Q: The target is chromosomal protein MC1: MATASGKKNFVLLKGNNDTPHVFSSRQPRGAALKAANKGHTNIRLRERGTNRVHVFTGKRERVSLPNNAPSWLAGKNNDGKVWKAVVSKKGVERL

The starting design is a 65-residue minibinder: SLEELLDNMDMSESAEEMYERYMDDIRKHIREEVERRGATSPEERERIMRELVRELRDWLEEQMQ

Here is the predicted structure of the unmutated complex.
């Protein structure tokens, strides 16, 4: 179901079963990026209110921030690196 | 709240994707910076939050140019 901002809620699945993790985004890839940020690698996201499952692989990498980043963005543990999510669309399935 | 400001940043679709790639660290680190700057009133805290969110939004958009 879309929100007032055009965001949709995507439920992370384990197999074909809902987990408590819900990611809001305007599109499935944004939800997948959020899931990858949490460390999920096999990402199966069902748009709430549908039986469509968007399938991605995901990882996160420790990277240096792009140029001219605000000084606070790297955080207190100032090695200059942050986590970056990376996802690849595998397809769409139906439950 | 800080989360509301972050969720409602007015920016391009490509800048939003960049935010989503770094979201957990951004949210953690901006919250830490709000606390580090220290506010003596709710109004000062709001000003600090808005300033940091503006700085973040501007930087995200700059990366897309």
């Amino acid at each position: 179901m879309a929100t007032a901002s055009g965001k949709k809620n995507f439920v992370l699945l384990k197999g074909n079963n809902d987990t408590p993790h819900v990611f809001s985004s305007r599109q499935p890839r944004g939800a997948a990026l959020k899931a990858a940020n949490k460390g999920h690698t096999n990402i199966r996201l069902r748009e709430r209110g549908t039986n469509r499952v968007h399938v991605f692989t995901g990882k996160r990498e420790r990277v240096s921030l792009p140029n001219n980043a605000p000084s606070w963005l790297a955080g207190k543990n100032n090695d200059g690196k942050v986590w970056k999510a990376v996802v690849s669309k595998k397809g769409v399935e139906r439950l | 709240s800080l989360e509301e400001l972050l969720d409602n940043m007015d920016m391009s679709e490509s800048a939003e994707e960049m935010y989503e790639r770094y979201m957990d660290d951004i949210r953690k680190h901006i919250r830490e910076e709000v606390e580090r700057r220290g506010a003596t009133s709710p109004e000062e805290r709001e000003r600090i939050m808005r300033e940091l969110v503006r700085e973040l939004r501007d930087w995200l958009e700059e990366q897309m140019q």

Where do they meet?

A: The binder's second helix lies against target residues from Ser25 to Lys38, many of them basic, and against the target strand from Val82 to Ala85. Its second and third helices also gather around the target stretch from Pro66 to Leu73, including Trp72. All structures and outcomes here are computed predictions, with no experimental test behind them.

Q: Each design modifies the incumbent, the best so far. Binder Ser12 sits in a loop with no steady target contact. Would S12P be preferred over the start?

A: No, the start is predicted to bind better. Proline makes no steady contact either, and some packing on target Val82 and Lys84 disappears. Its rigid backbone may change how the loop positions the second helix.

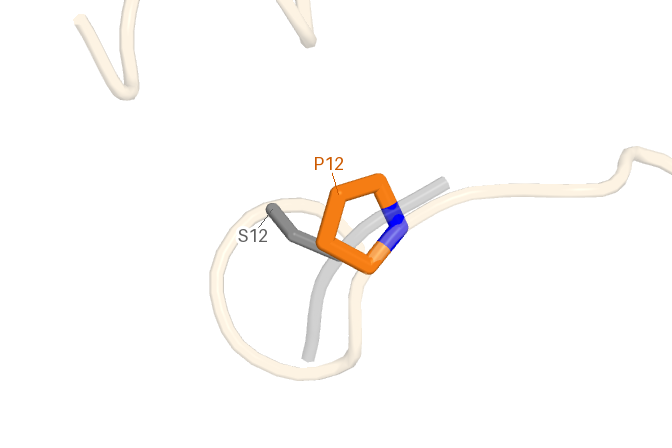
S12P has no target residue near enough to draw; close-ups show old side chains in gray, new ones in orange and target residues in blue. These views use one predicted model apiece and draw its polar contacts as dashes; the text counts only contacts that most of the models share.

Q: Binder Asp7 grazes target Lys7, binder Glu20 touches target Ser25, Gly30, Leu33 and Asn37, and binder Arg37 grazes target Trp72. Do D7N, E20A and R37L together make the association less stable?

A: No, predicted stability is about the same, so the start stays. Binder Asn7 hydrogen-bonds to target Lys7 through its backbone, binder Ala20 rests on target Leu33 and Lys34, and binder Leu37 has no steady partner. Gains may offset losses.

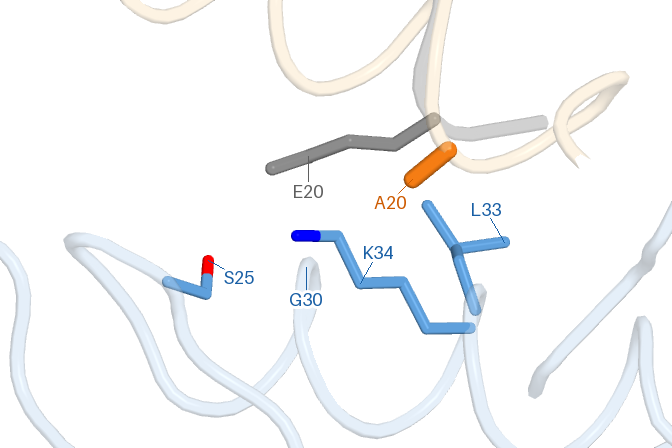
E20A beside target Ser25, Gly30, Leu33 and Lys34.

Q: Binder Glu13 brushes target Gln27, binder Tyr22 lies against target Val82 and Lys84, and binder Gln63 hydrogen-bonds to target Asn67's backbone. What happens with E13R, Y22N and Q63M?

A: Predicted binding falls sharply, and no reliable pose emerges. Losing the aromatic ring against the strand is a plausible cause, but the three substitutions cannot be separated.

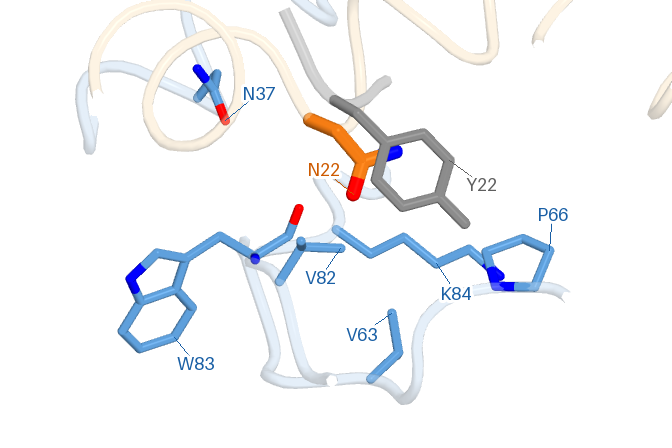
Y22N with target Pro66, Val82, Trp83 and Lys84.

Q: Binder Arg21, in the second helix, touches target Leu33, Asn37, Lys84 and Ala85, and sits close to target Arg29. How does R21Q affect recognition?

A: Predicted recognition improves, making this the incumbent. Glutamine keeps the packing on target Leu33 and Lys84 and the backbone pairing with Ala85. It probably fills the space adequately while sparing target Arg29 a repelling positive charge.

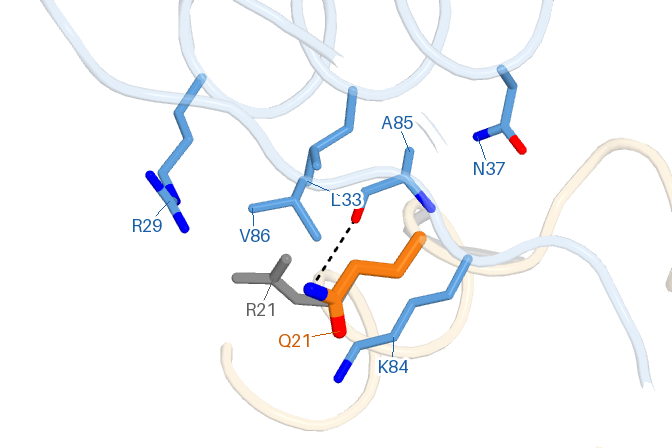
R21Q among target Arg29, Leu33, Asn37, Lys84 and Ala85.

Q: Binder Asp25 rests on target Val82 and Trp83, hydrogen-bonding to the latter's backbone. Would D25N be preferred?

A: No, the incumbent is predicted to bind better. Asparagine keeps those contacts, though binder Glu17 leaves target Leu33. The local contacts do not explain the decline.

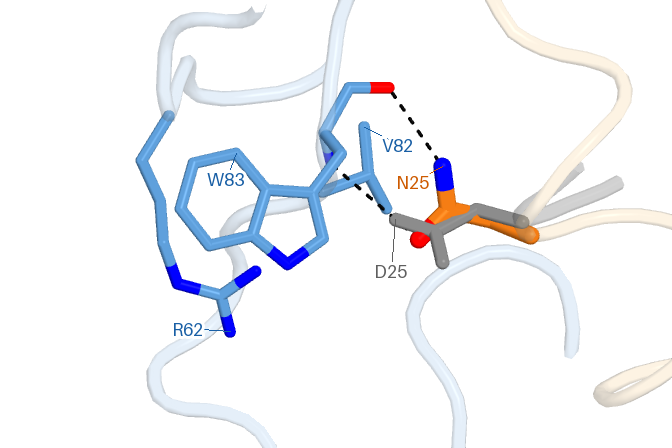
D25N with target Arg62, Val82 and Trp83.

Q: Binder Gln21 touches target Leu33, Lys84 and Ala85. Does Q21N destabilise the association?

A: Yes, the modelled association becomes far less stable, despite retaining the same contacts. Asparagine is one methylene shorter and may fit less well, which suggests that neutrality alone is insufficient here.

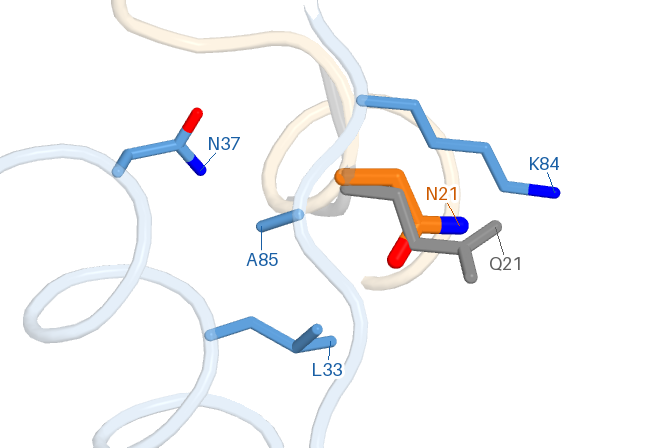
Q21N with target Leu33, Asn37, Lys84 and Ala85.

Q: Binder Glu3, in the first helix, has no lasting target contact. What happens with E3L?

A: Predicted binding goes up, and E3L joins R21Q in the incumbent. Leucine also stays off the target, so contacts offer no explanation. An indirect effect on the binder's fold is possible.

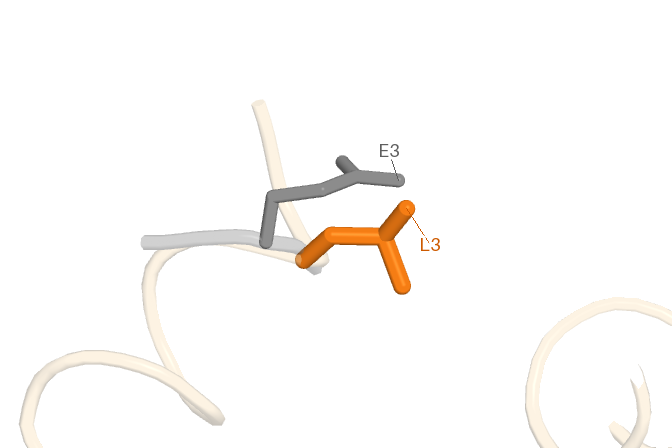
E3L, with no target residue close enough to draw.

Q: Binder Lys28, in the second helix, also lacks a steady partner. What does K28D do to recognition?

A: Predicted recognition suffers. Aspartate gains no partner, binder Arg27 approaches the like-charged target Lys38, and some third-helix packing on target Pro70 and Trp72 goes. These shifts may outweigh a new hydrogen bond from binder Glu32 to target Lys76's backbone.

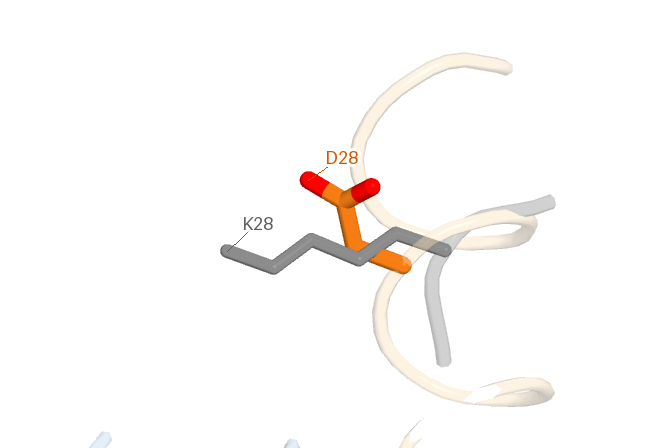
K28D, with no target residue within drawing range.

Q: Binder Asp7 now hydrogen-bonds through its backbone to target Lys7. Would D7E be preferred?

A: No, neither is predicted to bind better, so the incumbent stays. The longer glutamate adds salt bridges to target Lys7 and Lys34, but packing around target Pro70, Trp72 and Leu73 rearranges, with some lost. Exposed salt bridges may also gain little over contact with water.

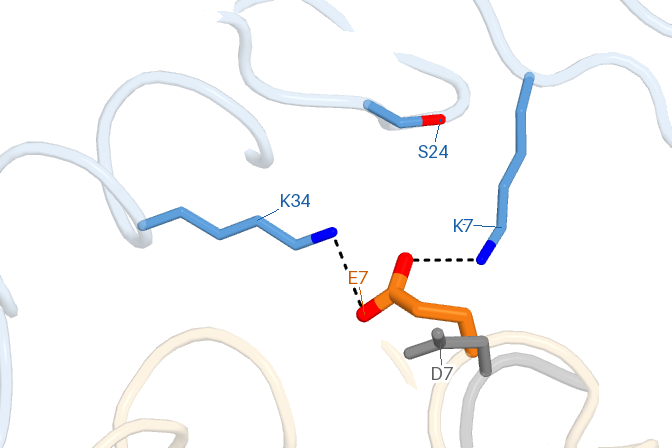
D7E near target Lys7, Ser24 and Lys34.

Q: Binder Asp25 still meets target Val82 and Trp83. With E3L present, does D25N make the association less stable?

A: No, computed stability is about the same, and aspartate stays. Asparagine again preserves the local contacts. Elsewhere, binder Tyr22 reaches target Leu65 while some hydrogen bonds disappear. The amide offers no advantage in either background.

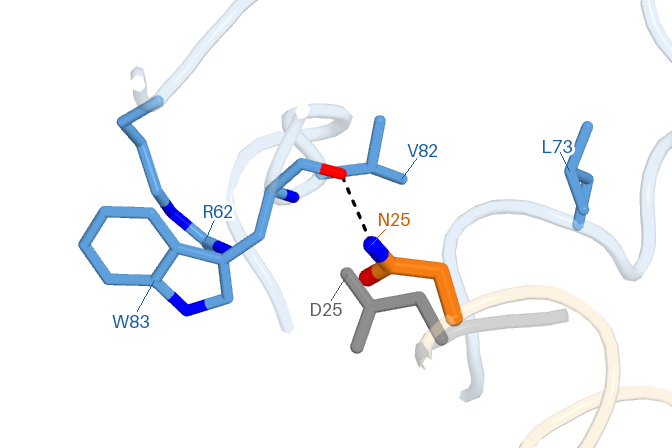
D25N with target Arg62, Leu73, Val82 and Trp83.

Q: Binder Trp59, in the third helix, nestles against target Pro66, Asn68, Ala69, Pro70 and Leu73, and hydrogen-bonds to Asn68. What happens with W59K?

A: Predicted binding drops steeply. The pose shifts, and lysine touches only target Trp72. A flexible, charged chain probably cannot replace a broad ring against this largely nonpolar surface.

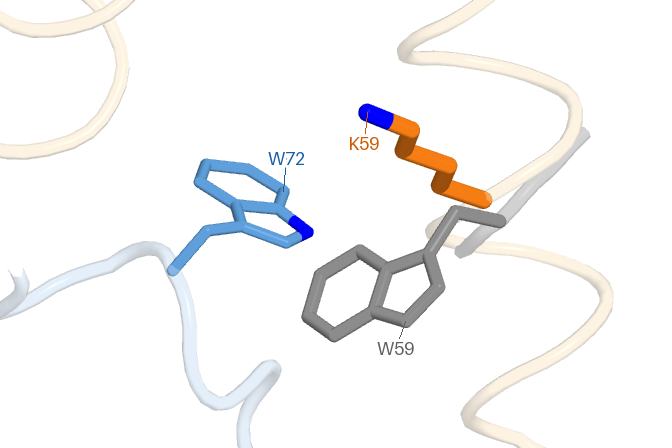
W59K beside target Trp72, with the old binder laid onto the new pose.

Q: Binder Tyr22 covers target Val82 and Lys84. How does Y22A affect recognition?

A: Predicted recognition suffers greatly. Alanine merely grazes target Asn37 and Trp83, and neighbouring binder residues lose contacts with target Ser25, Leu73 and Ala85. The ring probably supports this whole region, consistent with the earlier design containing Y22N.

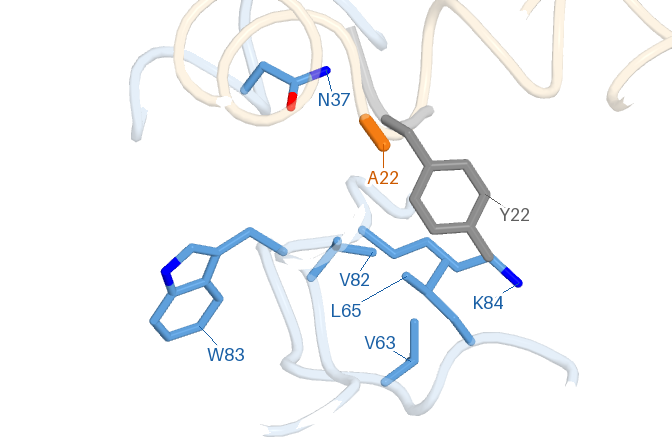
Y22A with target Asn37, Val82, Trp83 and Lys84.

Q: Binder Glu13, early in the second helix, now hydrogen-bonds to target Gln27. Would E13K be preferred?

A: No, predicted binding is comparable, so glutamate stays. Lysine only brushes target Gln27, suggesting that this hydrogen bond contributes little.

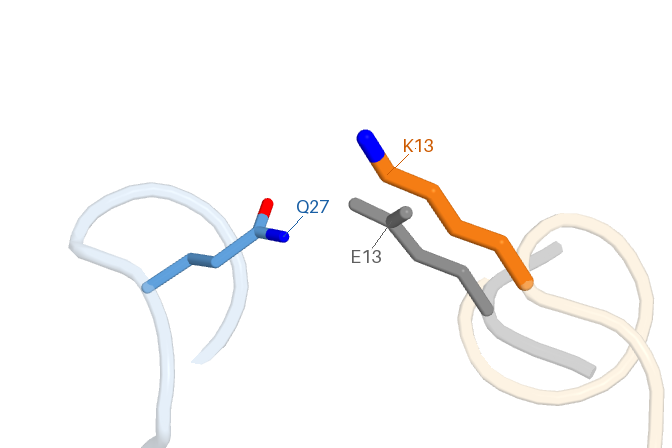
E13K beside target Gln27.

Q: Binder Glu20 touches target Ser25, Gly30, Leu33 and Asn37. Binder Asp24 touches target Asn37 and salt-bridges to Lys38, while binder His29 meets target Leu73 through Gly75. Do E20Q, D24N and H29A destabilise the association?

A: No, the modelled association becomes more stable, and all three enter the incumbent. Binder Gln20 loses only the bond to target Ser25. Binder Asn24 trades the salt bridge for a hydrogen bond to target Asn37's backbone. Binder Ala29 fits against target Trp72, Leu73 and Lys76, and binder Glu32 gains a salt bridge to that lysine. A closer fit may be responsible, but no single substitution can take the credit.

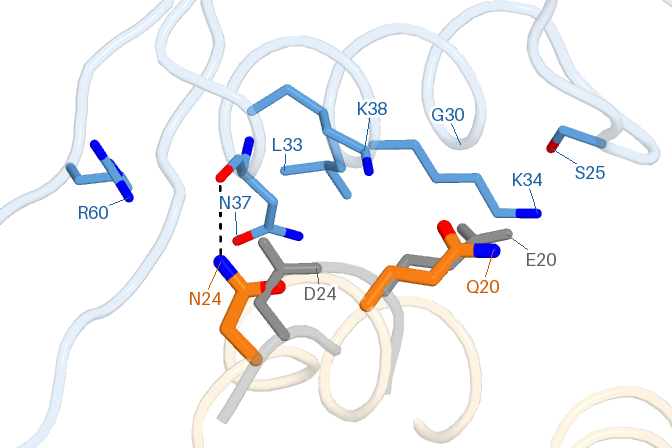
E20Q and D24N with target Ser25, Gly30, Leu33, Asn37 and Lys38.

Q: Binder Glu13 and Glu62 skim target Gln27 and Asn68 respectively, and binder Leu56 rests on target Trp72. What happens with E13R, L56P and E62A?

A: Predicted binding goes down. The arginine lies against target Gln27, the proline still meets target Trp72, and the alanine has no steady partner. The salt bridge to target Lys76 disappears. Proline may distort the third helix, though its effect is not isolated.

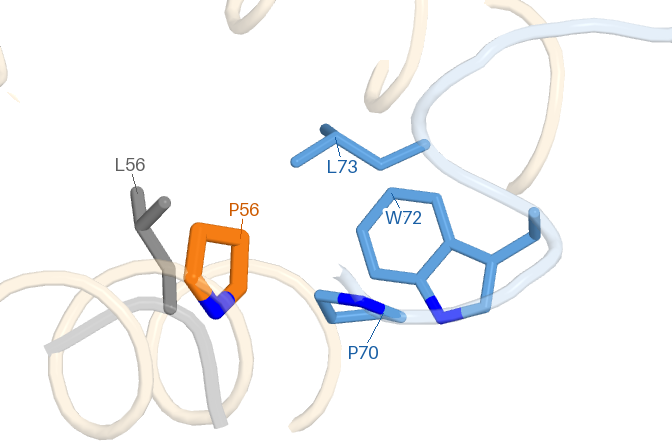
L56P with target Pro70, Trp72 and Leu73.

Q: Binder Glu16 salt-bridges to target Arg26, binder Gln21 meets target Leu33, Lys84 and Ala85, and binder Asn24 bonds to target Asn37. How do E16I, Q21N and N24D affect recognition?

A: Predicted recognition suffers. Isoleucine loses the salt bridge, asparagine leaves target Leu33 despite an added bond to Ala85, and aspartate scarcely reaches target Asn37. Q21N is a likely contributor, given its effect alone.

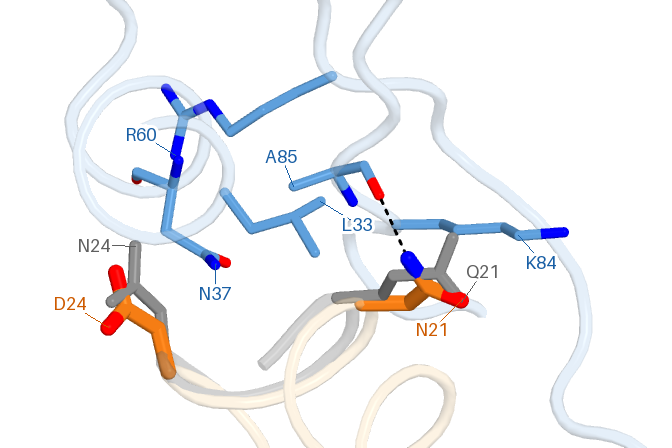
Q21N and N24D with target Leu33, Asn37, Lys84 and Ala85.

Q: Binder Glu4, in the first helix, makes no steady target contact. Would E4D be preferred?

A: No, neither is predicted to bind better, and the incumbent stays. Aspartate keeps the charge and remains off the interface, which probably explains the tie.

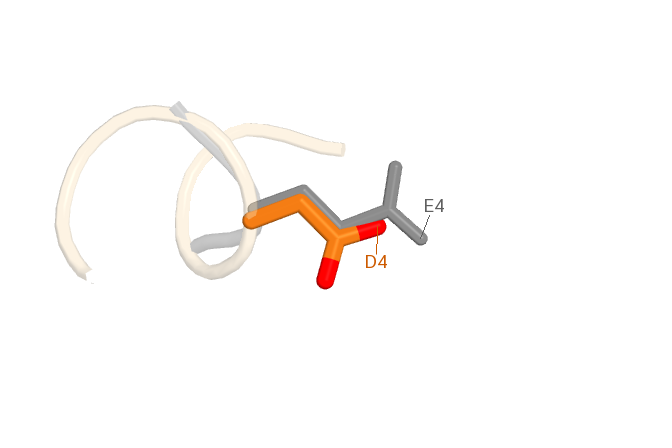
E4D, with no target residue near enough to show.

Q: Binder Gln21 retains its target partners Leu33, Lys84 and Ala85, binder Glu32 pairs with target Lys76, and binder Trp59 covers the target's Pro66 patch, bonding to Asn67's backbone. Do Q21M, E32M and W59F make the association less stable?

A: Yes, predicted stability falls. Binder Met21 and Phe59 keep their predecessors' packing partners, but phenylalanine cannot donate the ring's hydrogen bond, and binder Met32 loses the salt bridge. Second-helix packing on target Pro66 also goes. Several of these losses could contribute.

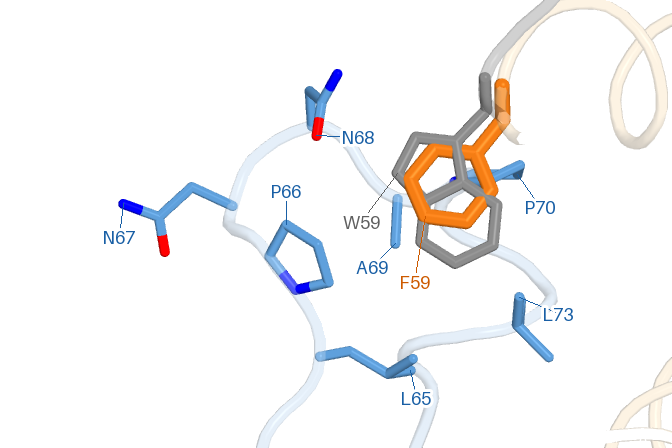
W59F against target Pro66, Asn67, Asn68, Ala69, Pro70 and Leu73.

Q: Binder Leu6 has no steady partner, binder Gln20 touches target Gly30, Leu33 and Asn37, and binder Glu32 pairs with target Lys76. What happens with L6V, Q20L and E32A?

A: Predicted binding stays put, as does the incumbent. Binder Leu20 adds packing on target Lys34, while the valine and alanine have no lasting contact. The salt bridge to target Lys76 may be dispensable, or offset by that packing and a new bridge from binder Asp7 to target Lys7.

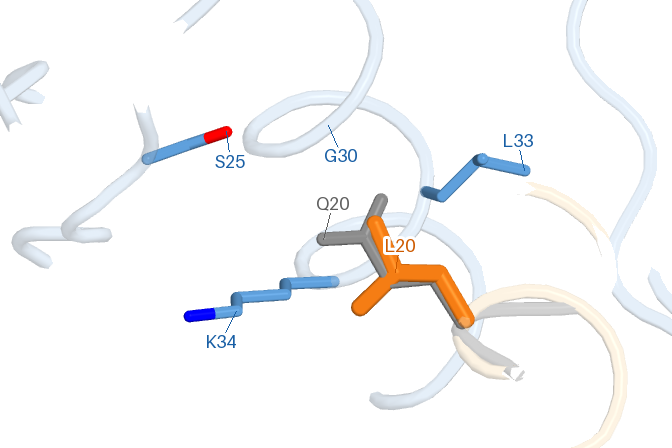
Q20L with target Ser25, Gly30, Leu33 and Lys34.

Q: Which design is best overall?

A: The one carrying E3L, E20Q, R21Q, D24N and H29A, predicted to bind far better than the start: SLLELLDNMDMSESAEEMYQQYMNDIRKAIREEVERRGATSPEERERIMRELVRELRDWLEEQMQ

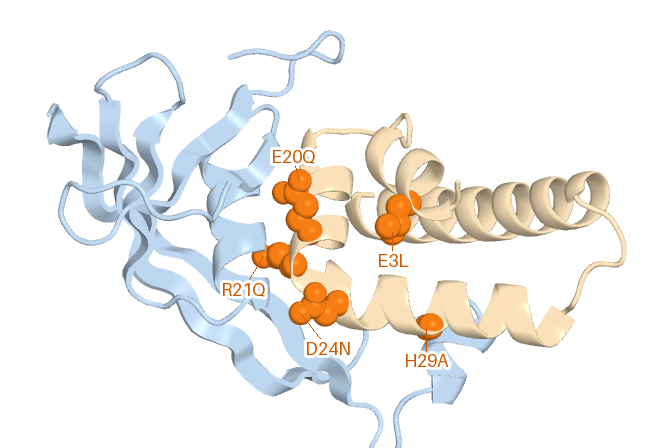
The final complex, with the target pale blue, the binder pale orange and side chains that differ from the start as orange spheres.

Q: What does this target want from a binder?

A: The predictions favor two aromatic anchors: binder Tyr22 against target Pro66, Val82 and Lys84, and binder Trp59 across the patch around target Pro70. Binder Ile26, Ile30, Leu52 and Leu56 supply nonpolar packing around target Trp72 and Leu73. At binder position 21, they favor glutamine, uncharged near target Arg29 yet longer than asparagine. Neutral amides at binder positions 20 and 24 and a small alanine at 29 are favored as a set.

Binder Glu16 and Glu17 complement target Arg26 and Arg29, and binder Asp25 bonds to the target strand, but extra salt bridges do not necessarily improve predicted binding. Off the interface, leucine is favored at binder position 3. The predictions argue against shrinking either anchor, placing aspartate at binder position 28, or introducing proline at 12 and possibly 56.